The target was a type III effector, with this sequence: MGLTQEEYLEELRSGARMRFEDLIELIDDDYDYTPASFTNGETENSVDENQGSAKLFCFAAIHQLTQLETLHCFGQYYQDVLSSPKSDSHANIRNFMTYGWEGLKFDSPVLSRK

The starting binder was a nanobody, numbered sequentially along its chain: QVQLVESVGGLVQPGDSLRLSCAASGPSFSTLNMAWFRQVPGKEREFVSHISTDGKTNYADSVEGRFTISRDSAKRTVYLQMNTLAPEDTAAYYCAAQPGIFVGAKPPTDYHSWGQGTLVTVSS

The two are predicted to dock like this:
């Protein structure tokens, strides 16, 4: 049983440890998804790349989440980044940590409300 | 989520001008692209105008030159100045918002926040 959008946002605000897959399930339940290319800081992502991140960033933007709240939406992958500061893994998380919302631009909307 | 409230519309004569405003509440106005749509009963919502976070504007061909969209960050408000109104401009006008990370879009399905609409009637 997946969380509702309101339940997810309440848990996020409470500081609970979030799971990336729970958010993706919620997004897939509530939104029609269209692949989009996007720029995130110094990375470029094609329509075939990192579309889980695309969904997450668009959800966070729709709900006007802060940079930190958005990082928490990555769940376990954000924790991986914090544990491995010298790694190149999870480039989209690392770039969003550095450049924030101002470094993010999508060529087209990713999510449309069902 | 941002909440949008349009000003009261009105009944006007052909050739008149009318200015609509849309007040936005929520965490941040500066991160939103803003748009106006309109709808005649029985038809789909029609794109009217868009203004991006950096102030760039787009207009439907049917209103270009007559309508002007603008935004005021201090007042958290977007405006639609409608000049030289004609009976074909009669519609419910809706304010809409989308995240500023997107390139401006015309389909209504790309907008995630909407006002309740305000009626503008141009008598014949």
């Amino acid at each position: 049983m997946g969380l509702t959008q309101e339940e997810y946002l309440e848990e996020l605000r409470s500081g609970a440890r979030m799971r990336f897959e729970d958010l993706i399930e919620l997004i897939d339940d509530d939104y029609d998804y269209t692949p989009a290319s996007f720029t995130n800081g110094e990375t470029e992502n094609s329509v075939d790349e990192n579309q889980g991140s695309a969904k997450l960033f668009c959800f966070a933007a729709i709900h006007q989440l802060t940079q930190l709240e958005t990082l928490h939406c990555f769940g376990q992958y954000y924790q991986d980044v914090l544990s491995s500061p010298k790694s190149d893994s999870h480039a989209n998380i690392r770039n969003f940590m550095t450049y924030g919302w101002e470094g993010l631009k999508f060529d087209s909307p990713v999510l449309s409300r069902k | 989520q941002v909440q949008l409230v349009e000003s009261v519309g009105g009944l006007v004569q052909p050739g008149d001008s009318l200015r609509l405003s849309c007040a936005a509440s929520g965490p941040s106005f500066s991160t939103l692209n803003m748009a106006w749509f309109r709808q005649v009963p029985g038809k789909e919502r029609e794109f009217v105008s868009h203004i991006s976070t950096d102030g760039k504007t787009n207009y439907a061909d049917s209103v270009e030159g007559r309508f002007t969209i603008s935004r005021d960050s201090a007042k958290r408000t977007v405006y639609l100045q409608m000049n030289t109104l004609a009976p074909e401009d009669t519609a419910a006008y809706y304010c809409a918002a989308q995240p500023g990370i997107f390139v401006g879009a015309k389909p209504p399905t790309d907008y995630h926040s909407w006002g309740q609409g305000t009626l503008v009637t141009v008598s014949s």

Every structure and outcome here reflects a computed prediction rather than a laboratory measurement.

The first variant carried I101P, in CDR3. Binder I101 lay against target A61, W101, L104 and F106, and its backbone hydrogen-bonded to that of F106. The mutant was predicted to bind less avidly than the starting design, which remained the template for further substitutions. No reliable binding pose emerged. Proline lacks an amide hydrogen and restricts the chain, so it may have spoiled both backbone pairing and side-chain fit.

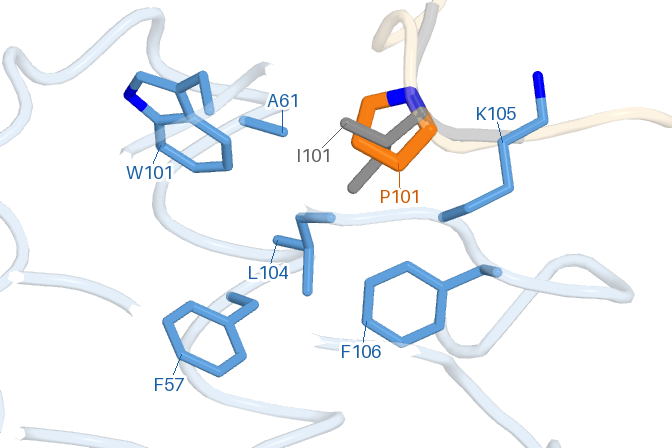
I101P is shown near target A61, W101, L104 and F106, with the old side chain gray, the new one orange and target residues blue. The close-ups each come from a single predicted structure, whose polar contacts are dashed; only those that persist from model to model count as bonds in the text.

Next came G26V+P99I+G100A. Binder G26, in CDR1, had no stable contact, while in CDR3 P99 rested on target A61 and I62, and the G100 backbone hydrogen-bonded to target K105. Affinity was estimated to be lower than the template's. The variant's placement was uncertain. A reshaped CDR3 was a plausible cause, but no single substitution could be blamed.

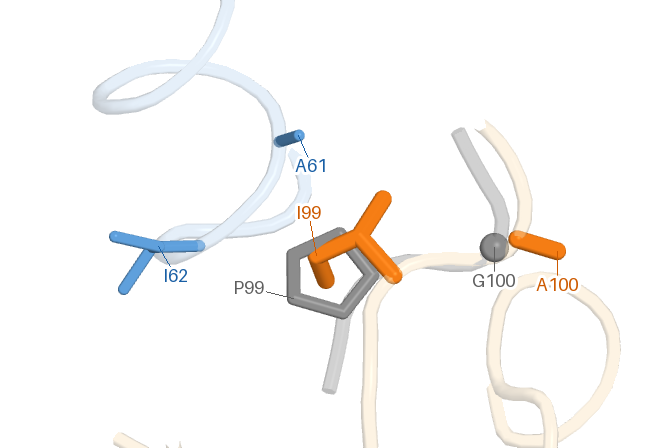
P99I+G100A is shown with target A61 and I62.

S28G+P99Y+T109I replaced binder P99 again, along with S28, whose CDR1 backbone hydrogen-bonded to target Q64, and T109, which grazed target S112 from CDR3. Predicted binding trailed that of the template, with no dependable pose. Both variants lacking P99 had lost ground, possibly because its ring braced the loop, though neither changed it alone.

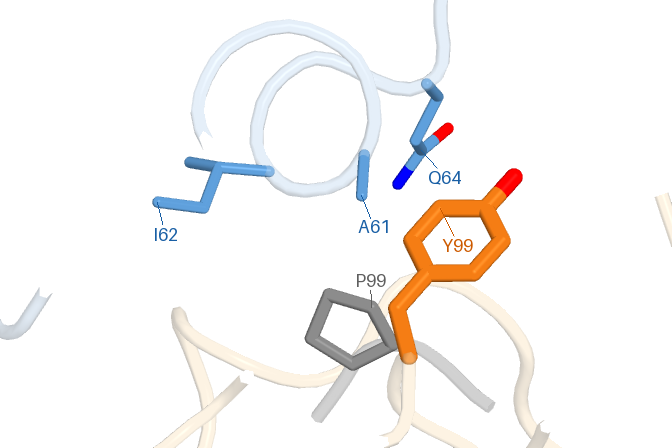
P99Y is shown with target A61, I62 and Q64.

S28H+L32T+F102Y altered binder S28, its CDR1 neighbor L32, which brushed target Q64, and F102, which sat against target C58, F106, S108 and P109. In silico, the combination lowered affinity. Its contacts could not be assigned with confidence. A tyrosine hydroxyl might have been unwelcome on that largely nonpolar patch, but the CDR1 changes could equally have been responsible.

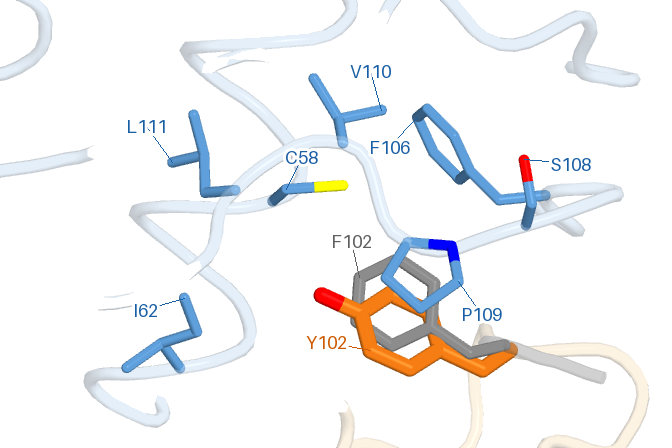
F102Y is shown among target residues including C58, F106, S108 and P109.

G100T+F102L+A105S changed the binder glycine bonded to target K105, the same phenylalanine, and an alanine that only skimmed target P109. Set against the template, its modelled binding was inferior, and its pose was unresolved. Losing glycine's flexibility or the broad aromatic face could have hurt, although these effects were not separable.

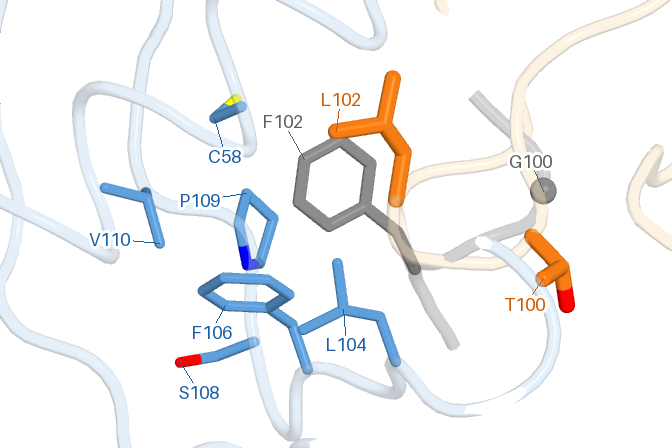
G100T+F102L is shown with target residues including C58, L104, F106 and P109.

L32S changed only the CDR1 leucine that lightly touched target Q64. The mutant was expected to bind less avidly than the template and could not be placed reliably. So faint a contact did not explain the loss; the leucine may instead have supported the binder's own loops.

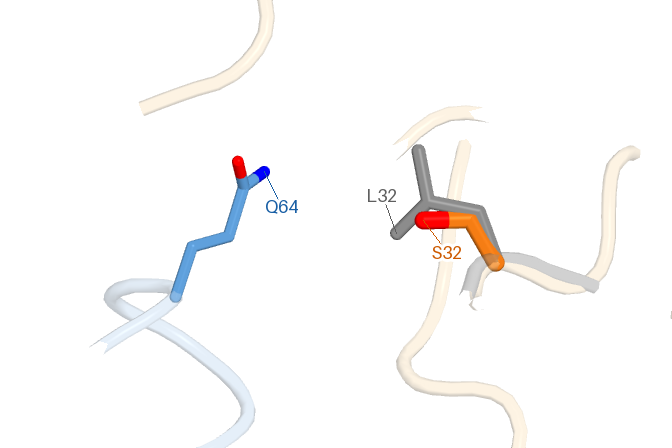
L32S is shown beside target Q64.

I101Y put an aromatic ring where the binder's isoleucine met target A61, W101, L104 and F106. Estimated affinity fell below the template's, and no trustworthy pose was found. Tyrosine, unlike proline, can pair its backbone normally, which suggested that side-chain fit in this hydrophobic pocket mattered in itself.

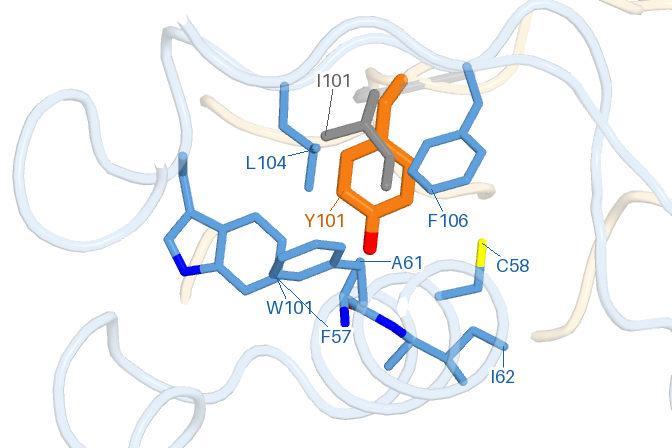
I101Y is laid onto the earlier design's pose, near target A61, W101, L104 and F106.

H112Y replaced a histidine near the end of CDR3 that leaned on target I62. Predicted binding surpassed that of the template, and the variant took its place. The tyrosine kept the I62 contact, reached target R113 and hydrogen-bonded to the backbone of target L111. Its longer, hydroxyl-tipped side chain probably bridged the target's helix and strand in a way histidine could not.

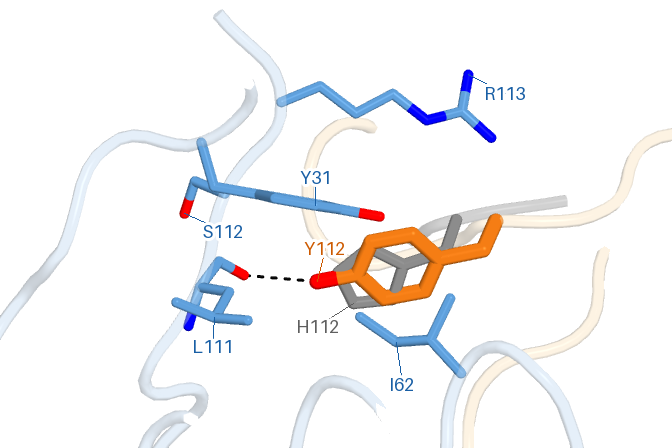
H112Y is shown with target Y31, I62, L111, S112 and R113.

On this new template, I101Q introduced an amide where isoleucine had nestled among target A61, W101, L104 and F106. The substitution was computed to lower affinity and left the pose in doubt. Burying a polar group without suitable partners is costly, so this again pointed to a pocket suited to isoleucine's shape and hydrophobicity.

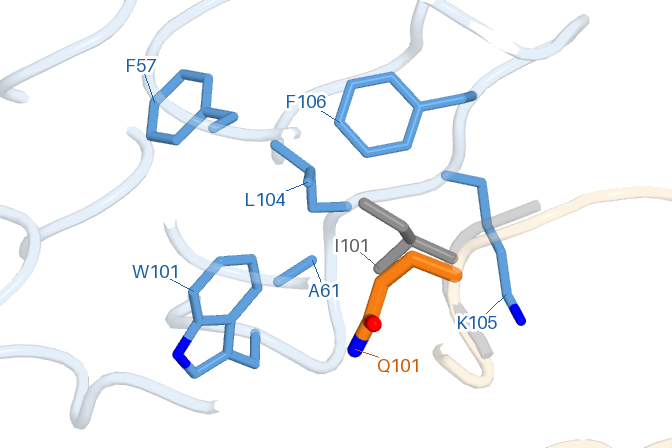
I101Q is shown with target residues including A61, W101, L104 and F106.

Y111T removed a CDR3 ring that had no lasting contact with the target. Compared with the template, its predicted binding was inferior, with no convincing pose. Target contacts offered no explanation, though the tyrosine may have helped hold CDR3 in shape.

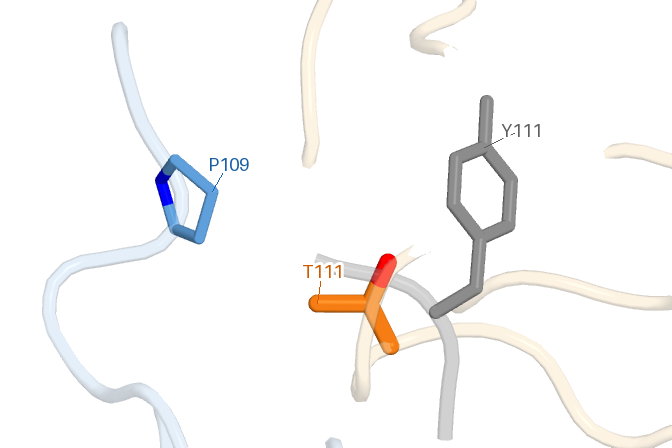
Y111T is shown with target P109.

V103L+P107R+D110W lay wholly in CDR3. Binder V103 paired its backbone with target F106, P107 had no persistent contact, and D110 rested on target P109. The mutant was predicted to bind more avidly and became the template. Binder L103 kept the pairing while packing against target F106 and D107, W110 covered target S108 and P109, and R107 found no steady partner. Binder G104 also gained a backbone hydrogen bond to the backbone of target D107. Larger hydrophobic side chains may have seated the loop more snugly, but the credit belonged to the set as a whole.

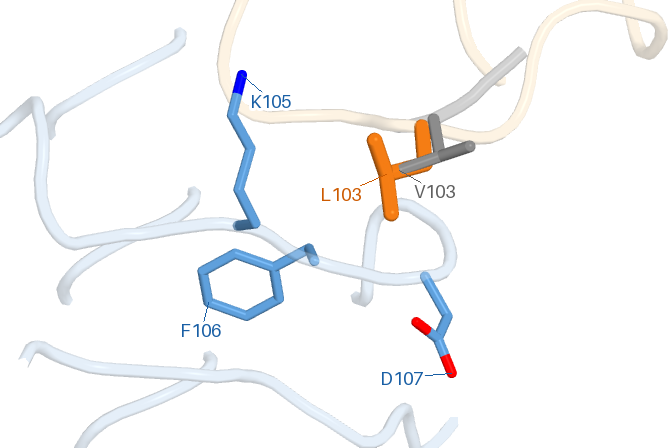
V103L is shown with target K105, F106 and D107.

Y112Q exchanged the binder tyrosine that touched target I62, hydrogen-bonded to the backbone of target L111 and, through its own backbone, bonded to target R113. Affinity was estimated to be far lower than the template's. Glutamine retained only the I62 contact, and binder T31 lost its hydrogen bond to target Q64. Being able to hydrogen-bond was apparently not enough: like histidine, glutamine lacked tyrosine's reach.

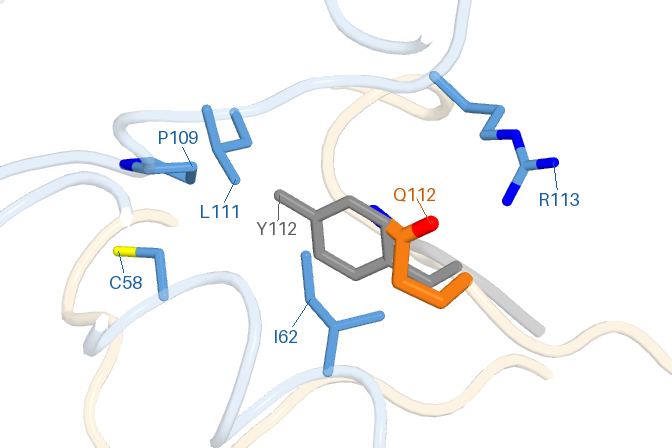
Y112Q is shown with target C58, I62, P109, L111 and R113.

A105Y enlarged a CDR3 residue that by then had no stable target contact. Modelled binding surpassed that of the template, so the substitution was carried forward. The tyrosine made no steady contact either, although binder L103 now touched target K105. An indirect effect on loop shape was possible, but the contacts left the gain largely unexplained.

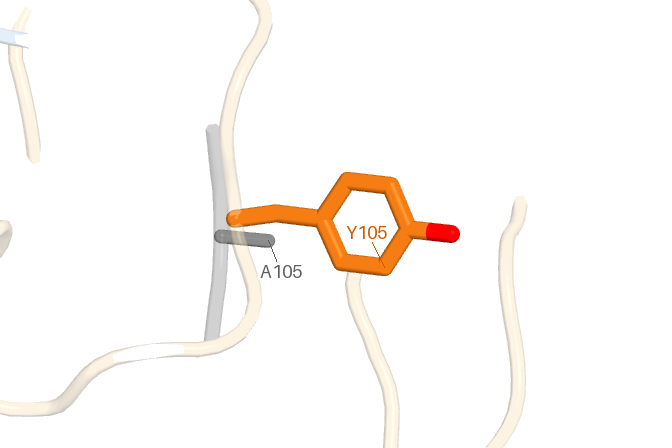
A105Y is shown with no target residue close enough to be drawn.

T109S removed a methyl group from the binder threonine that grazed target S112. In silico, affinity was essentially unaltered, and the template kept its threonine. Serine made the same glancing contact, suggesting that the methyl contributed little.

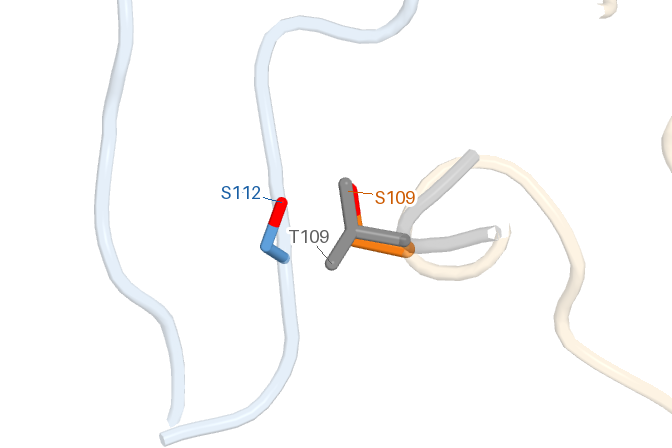
T109S is shown beside target S112.

G104A added a methyl group to the CDR3 glycine whose backbone paired with target D107. Set against the template, its predicted binding was superior, and it became the new template. Alanine preserved the pairing and also met target S108, while binder L103 lost its contact with target K105. The methyl probably filled a small space and may have stiffened the paired backbone.

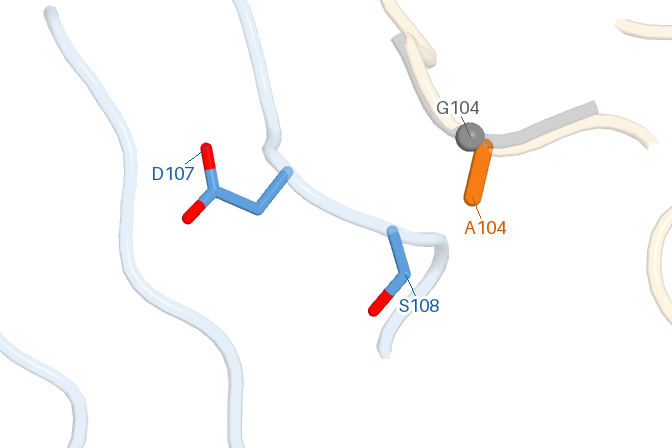
G104A is shown with target D107 and S108.

L32P+I101Q+T109N replaced the binder's pocket-filling isoleucine together with L32 and T109, which just reached target Q64 and S112, respectively. The mutant was expected to bind far less avidly than the template. Binder Q101 still touched target W101 and L104 and paired with the F106 backbone, but no longer packed against A61 or F106. Binder P32 had no stable contact, and N109 lay against target S112. Hydrogen bonds from binder A104 to target D107 and from binder Y112 to target L111 disappeared. New contacts of binder F102, L103 and Y112 with target I62, K105 and Q64, respectively, evidently did not compensate. I101Q had been unfavorable alone and likely contributed, though the other substitutions may have deepened the loss.

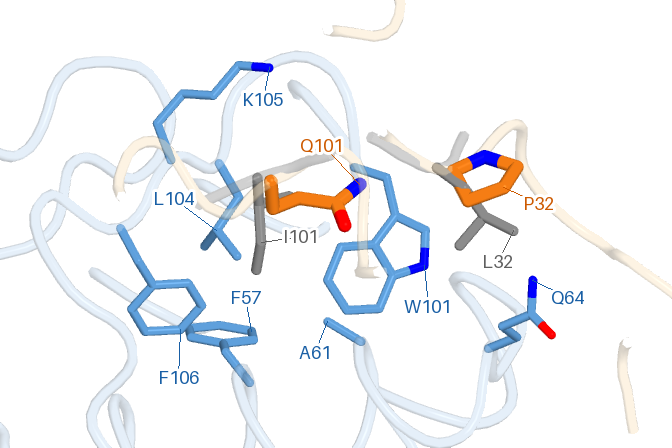
L32P+I101Q is shown with target residues including A61, Q64, W101, L104 and F106.

The best design overall carried V103L+G104A+A105Y+P107R+D110W+H112Y. It had a confidently modelled interface and was predicted to bind far better than the start.

Its sequence was: QVQLVESVGGLVQPGDSLRLSCAASGPSFSTLNMAWFRQVPGKEREFVSHISTDGKTNYADSVEGRFTISRDSAKRTVYLQMNTLAPEDTAAYYCAAQPGIFLAYKRPTWYYSWGQGTLVTVSS

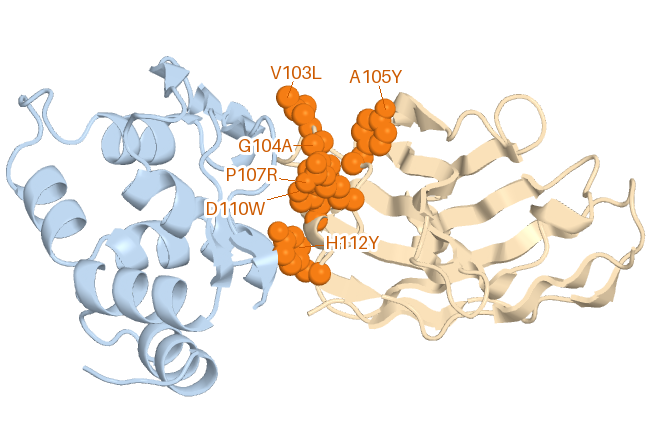
The whole final complex is shown with the target pale blue, the binder pale orange and side chains that differ from the start as orange spheres.

Taken together, the predictions favored a binder whose CDR3 paired its backbone with target F106 and D107 through positions 101, 103 and 104, and laid hydrophobic side chains alongside. They favored isoleucine at binder 101 for the pocket of target A61, W101, L104 and F106, alanine at 104 against target S108, and tyrosine at 112 to span target I62 and the L111 backbone. Binder L103 and W110 extended the packing, although they were favored only as a group with R107, and Y105 helped without a steady contact. Binder P99, G100 and F102 stayed in the interface, but were only ever replaced in combinations. In CDR1, P27 and the S28 backbone held target Q64, while CDR3 position 109 accepted threonine or serine.

The predictions disfavored proline, tyrosine or glutamine at binder 101, and histidine or especially glutamine at 112. They also disfavored small polar replacements for binder L32 and Y111, so a residue with little or no target contact was not necessarily free to change.